Side-chain substitutions in a minibinder against HspQ

The target is the bacterial heat shock protein HspQ: MSQPERIEIPDYFPVDVPRFAPGSVVRHRRYGYRGVVVDFDLSCRADEQWYESNQSKPDRDQAWYHILVDGSEICTYAAESNLQPDGSAEPITHELVGHFFEDYADGRYTRNDEIWPGWE

The starting binder, and first reference, is: QKSALLNDPIGAAYSSKENKIYIPDEKNGKVVVFDMDDPEAVAAYVLKEKPELRWLIAHLRRRAR

All structures and effects described here are computed predictions, not measurements.

Problem: How do L6A, in a binder loop, and R61M, in its second helix, affect the design?

Solution: The pair is predicted to be strongly deleterious. In the reference, binder Leu6 rests on target Ile9 and binder Arg61 on target Ile115. The variant cannot be placed reliably, so its contacts are unknown.

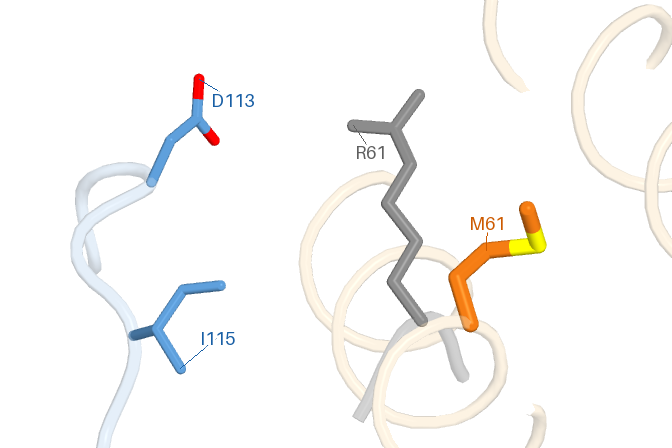
R61M near target Asp113 and Ile115, with the old side chain gray, the new one orange and target residues blue. Here and below, any dashes link polar atoms that lie close in one sampled model; the text follows the consensus of the predictions, so the two can differ.

Problem: What follows from V33H in the third strand and Y45E in the first helix?

Solution: Much weaker binding is predicted. Binder Val33 pairs its backbone with target Glu5 and covers Ile7, while binder Tyr45 only grazes target Arg6. No dependable complex emerges, possibly because polar histidine suits that greasy contact poorly.

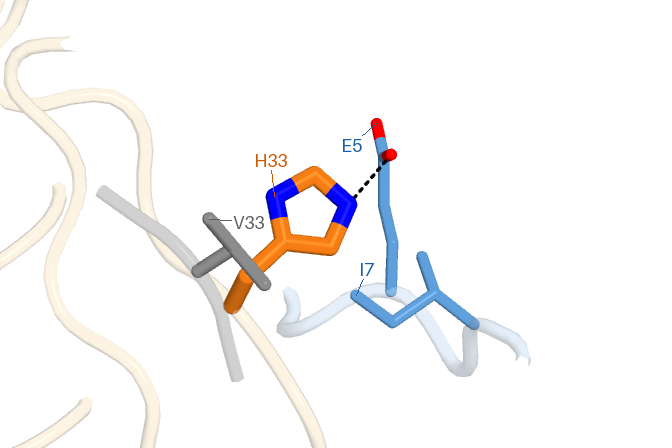
V33H beside target Glu5 and Ile7.

Problem: How does L6I fare with A58E, in the second helix?

Solution: The calculation strongly disfavors them, leaving the binding geometry uncertain. Binder Ala58 lies against target Asp113, so glutamate there may suffer charge repulsion.

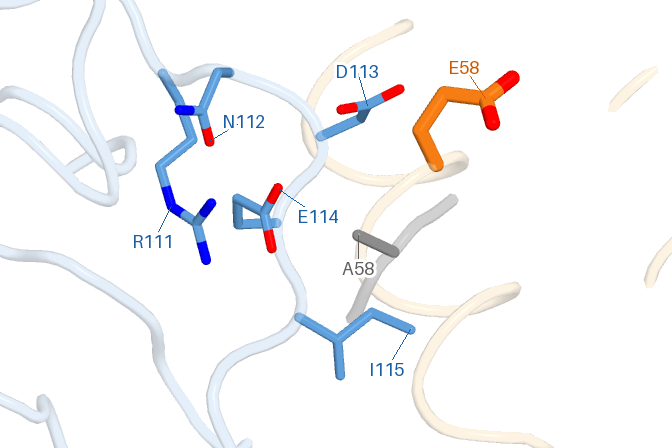
A58E beside target Arg111 through Ile115.

Problem: What is the effect of Y14F in the first strand and K30R in the third?

Solution: This variant is predicted to bind much more tightly and becomes the reference. Binder Phe14 keeps tyrosine's backbone bond to target Asp16 and its contacts with Pro18, Phe40 and Leu42, a nonpolar patch that may prefer a ring without a hydroxyl. Binder Arg30 stays on target Ile7 but lacks lysine's salt bridge to Glu8. Neither substitution can be credited alone.

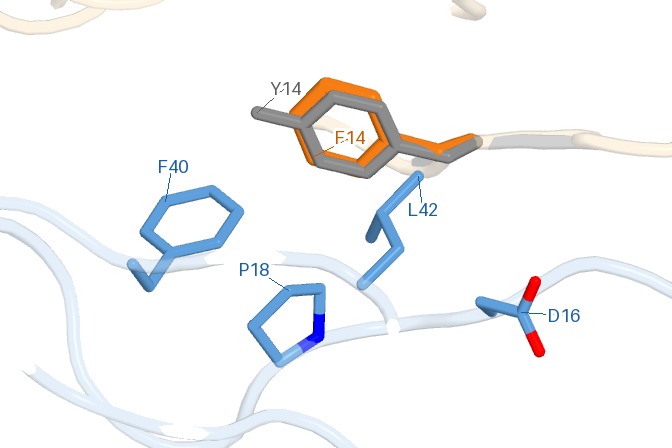
Y14F among target Asp16, Pro18, Phe40 and Leu42.

Problem: What does R62W do in the second helix?

Solution: It is expected to hurt badly. Binder Arg62 forms salt bridges with target Asp39 and Asp41, and hydrogen bonds with His66 and the backbones of Phe40 and Trp116. Tryptophan gives up this polar network to lie along the target's C-terminal tail, which likely explains the loss.

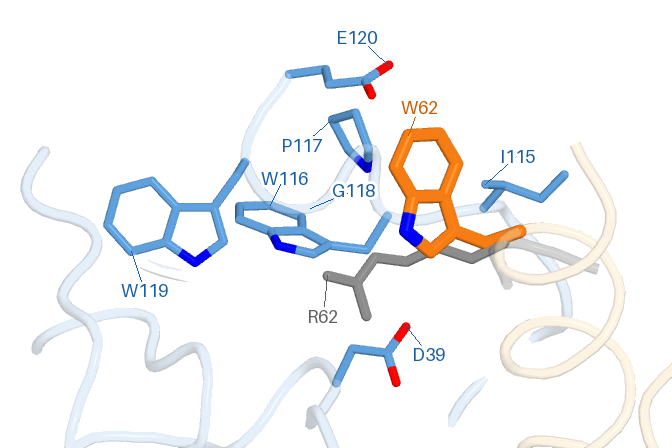
R62W with target Asp39 and Ile115 through Glu120.

Problem: How do D8V in a loop, F14V and first-helix A41N perform together?

Solution: The predicted effect is strongly negative. Binder Val14 retains the backbone bond but no longer reaches target Pro18 or Phe40, a plausible cause. Binder Val8 still meets target Val17, and new hydrogen bonds from binder Asn41 to target Ser2 do not rescue the variant.

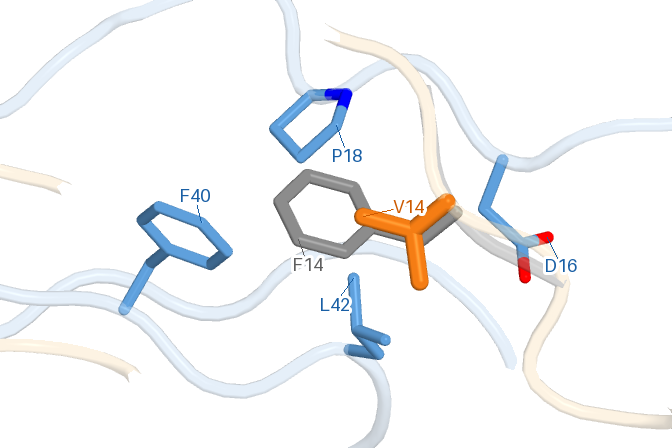
F14V with target Asp16, Pro18, Phe40 and Leu42.

Problem: What comes of the loop substitutions K2L, D8S and I10L?

Solution: They are predicted to be neutral, so the reference stands. Binder Leu2 replaces Leu6 against target Ile9, and binder Ser8 eases away from target Val17. Binder Leu10 keeps target Pro18, Phe20 and Ala21 and adds Phe40, suggesting that this patch accepts either aliphatic shape.

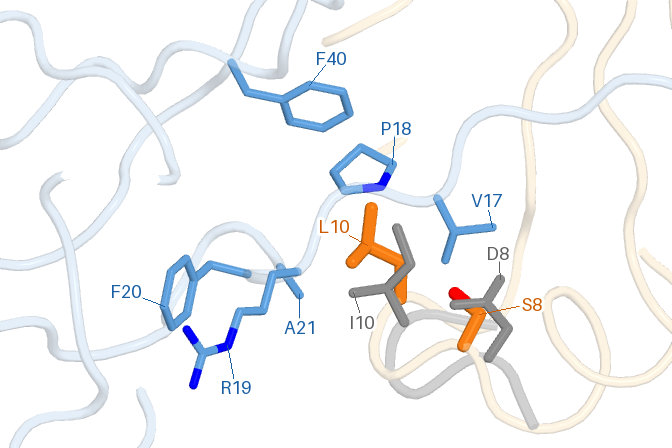
I10L and D8S with target Val17 through Ala21 and Phe40.

Problem: What happens with third-strand V31W and R61N?

Solution: The variant is predicted to bind far more weakly. Binder Trp31 keeps valine's backbone pairing and spreads from target Ile9 onto Ile7 and Phe13, while binder Asn61 still touches target Ile115. These contacts do not explain the decline.

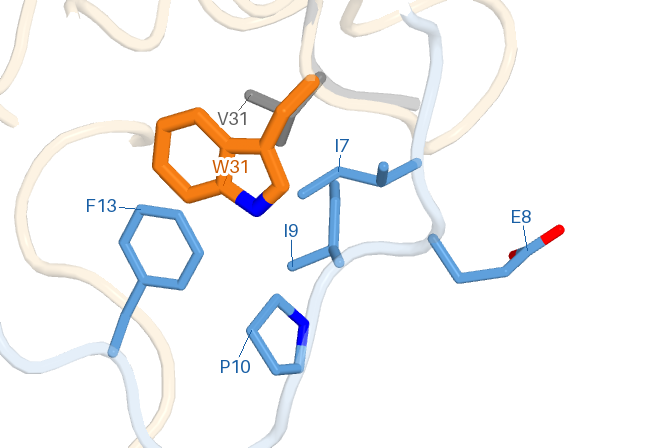
V31W with target Ile7 through Pro10 and Phe13.

Problem: How does a trial of I10L, R30E and first-helix A44E turn out?

Solution: Predicted binding is essentially unchanged, and the reference stays. Binder Leu10 covers the same patch as isoleucine, and binder Glu30 trades target Ile7 for a salt bridge with Arg6. Binder Glu44 only skims target Met1, while other contacts with Met1 and Ser2 disappear, perhaps offsetting the bridge.

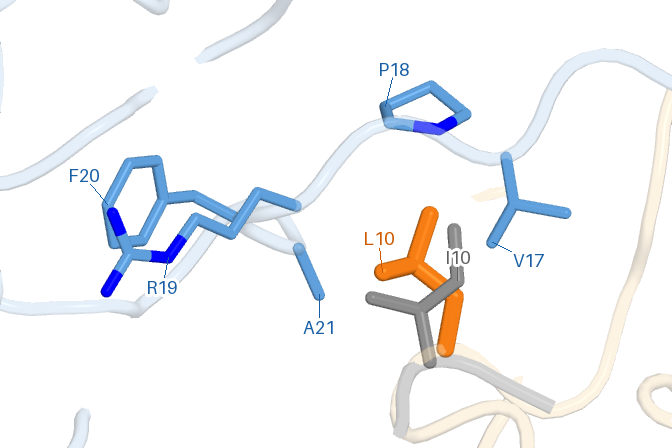
I10L beside target Val17 through Ala21.

Problem: What results from I10F with A58L?

Solution: The calculation disfavors the pair. Binder Phe10 adds contacts with target Val17 and Phe40, and binder Leu58 adds target Arg111, but contacts with the target's N-terminus are lost. Either side chain may be too bulky.

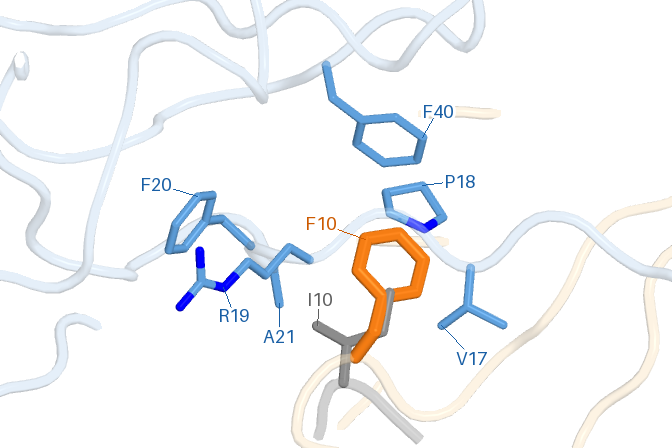
I10F with target Val17 through Ala21 and Phe40.

Problem: What does D8S do alone?

Solution: It is predicted to be beneficial and joins the reference. Binder Asp8 presses on target Val17, whereas serine hardly reaches it, and binder Pro9 now meets target Arg19. Removing a charge beside a nonpolar side chain may be the advantage, although the earlier combination containing D8S shows no net gain.

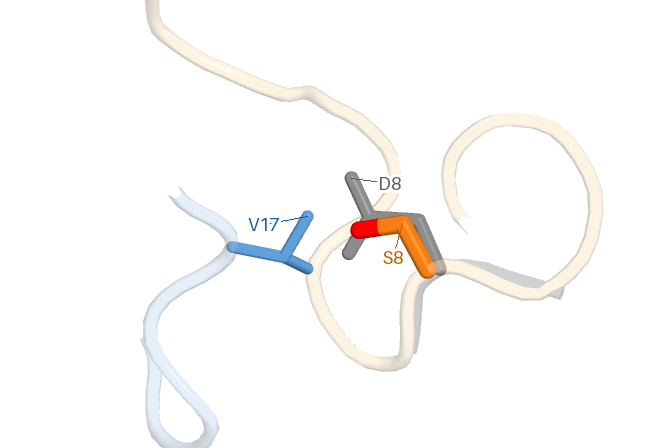
D8S beside target Val17.

Problem: How do S8N, second-strand I21V and R30G compare?

Solution: The predicted effect is negligible, and none is kept. Binder Asn8 restores contact with target Val17 without a charge, and binder position 21 stays off the interface. In this reference Arg30 only brushes target Arg6 and Ile7, so glycine apparently sacrifices little.

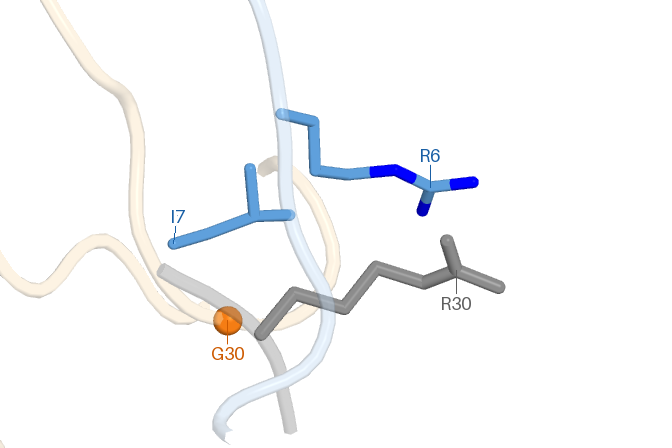
R30G near target Arg6 and Ile7.

Problem: What is the effect of N-terminal Q1L with R54H and A58W in the second helix?

Solution: The set is expected to hurt severely. In the reference, binder Gln1 touches target Tyr12 and Phe13, and binder Arg54 bridges to target Glu102 and Asp113. The variant has no trustworthy placement, but lost charge pairing and crowding by tryptophan are plausible causes.

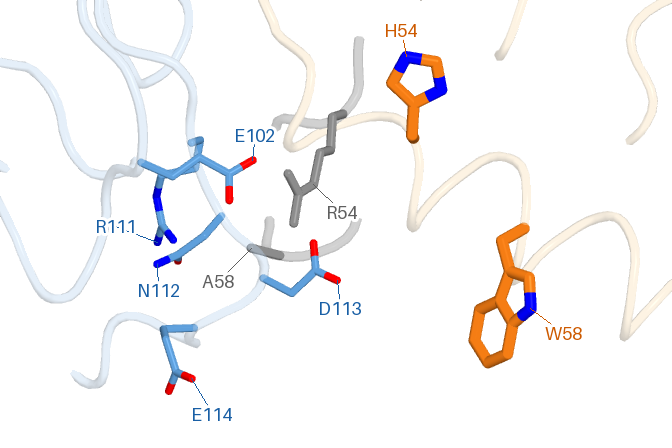
A58W and R54H, overlaid on the reference's pose, with target Glu102 and Arg111 through Glu114.

Problem: How does F14I fare with A58H?

Solution: This pair is heavily disfavored by the calculation. Binder Ile14 retains phenylalanine's partners and binder His58 gains a hydrogen bond to target Arg111, although binder Arg61 leaves target Ile115. The contacts offer no clear explanation; ring shape at 14 or size at 58 may matter.

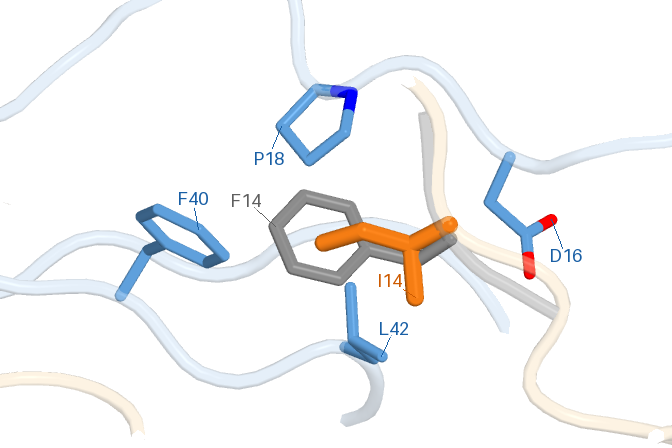
F14I among target Asp16, Pro18, Phe40 and Leu42.

Problem: What does K2R change near the binder's N-terminus?

Solution: It is predicted to be neutral and is not carried forward. Both long, positive side chains lean on target Ile9. A new salt bridge between binder Arg65 and target Glu120 brings no evident advantage.

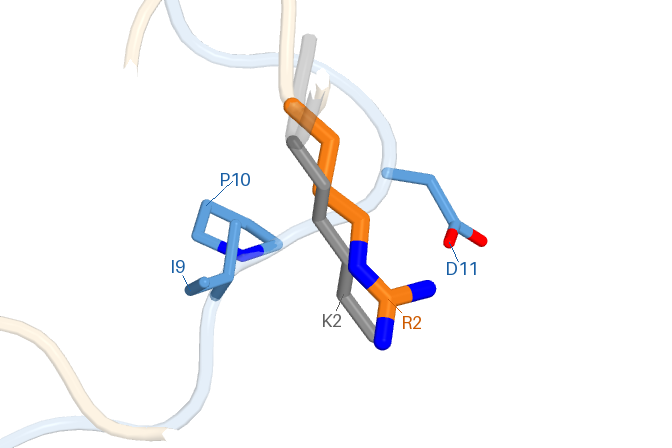
K2R beside target Ile9, Pro10 and Asp11.

Problem: What follows from the loop substitutions A12M and S16K together with A58V?

Solution: Tighter binding is predicted, and all three enter the reference. Where serine scarcely reaches the target, binder Lys16 lies against target Asp16 and Leu42, hydrogen bonds to both and forms a salt bridge with Asp61. Binder Val58 extends alanine's contact with target Asp113 to Arg111 and Ile115, while binder Met12 remains marginal at target Val17. Lysine and valine seem the likelier contributors, but neither is isolated.

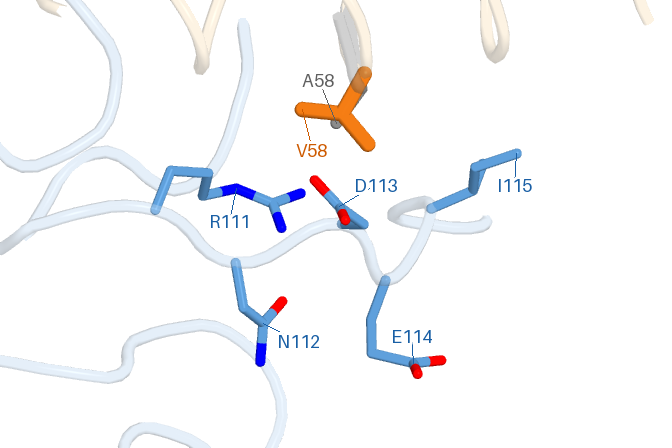
A58V beside target Arg111 through Ile115.

Problem: How do I10V, V31L and Y45Q perform?

Solution: They are predicted to be highly deleterious. Binder Val10 leaves target Pro18, Phe20 and Ala21 for Val17. Binder Leu31 loses the backbone bond to target Ile7 and the contact with Ile9, and binder Gln45 has no stable partner. Disruption of both the nonpolar patch and the strand pairing probably accounts for the drop.

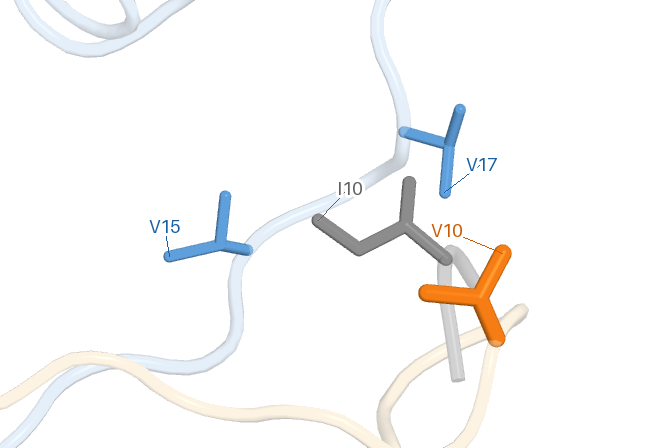
I10V near target Val15 and Val17, with the old binder overlaid on the new pose.

The best design overall carries D8S, A12M, Y14F, S16K, K30R and A58V, and is predicted to bind much more tightly than the start: QKSALLNSPIGMAFSKKENKIYIPDEKNGRVVVFDMDDPEAVAAYVLKEKPELRWLIVHLRRRAR

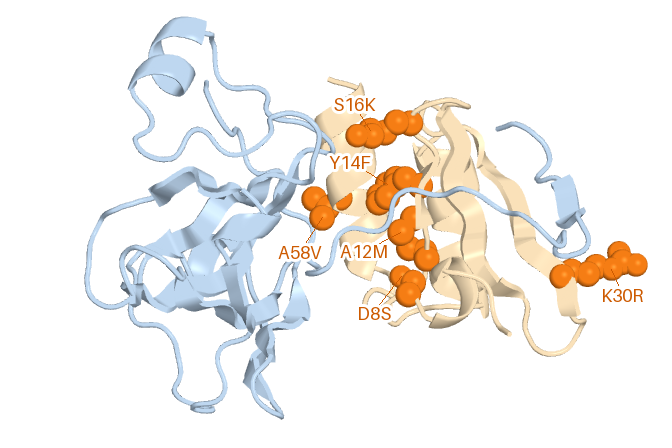
The final complex, with the target pale blue, the binder pale orange and side chains that differ from the start as orange spheres.

The predictions favor a binder that pairs backbones with HspQ, through binder Val31 and Val33 to target Ile7 and Glu5, and through binder Phe14 to target Asp16. On the nonpolar surface around target Pro18 and Phe40, they favor phenylalanine at binder position 14 and isoleucine or leucine at 10, with a small uncharged residue at 8. Binder Trp55 and His59 also cover target Phe40, though neither is varied.

The target's acidic sites appear to want positive partners: most clearly binder Arg62 for Asp39 and Asp41, and probably binder Arg54 for Glu102 and Asp113 and binder Lys16 for Asp61. Binder position 58 seems to suit a compact nonpolar residue such as valine, while 2 and 30 are tolerant. The calculation argues directly against tryptophan at 62. Less certainly, because these substitutions come in combinations, it argues against branched aliphatic residues at 14, larger ones at 31 or 33, and bulky or acidic ones at 58.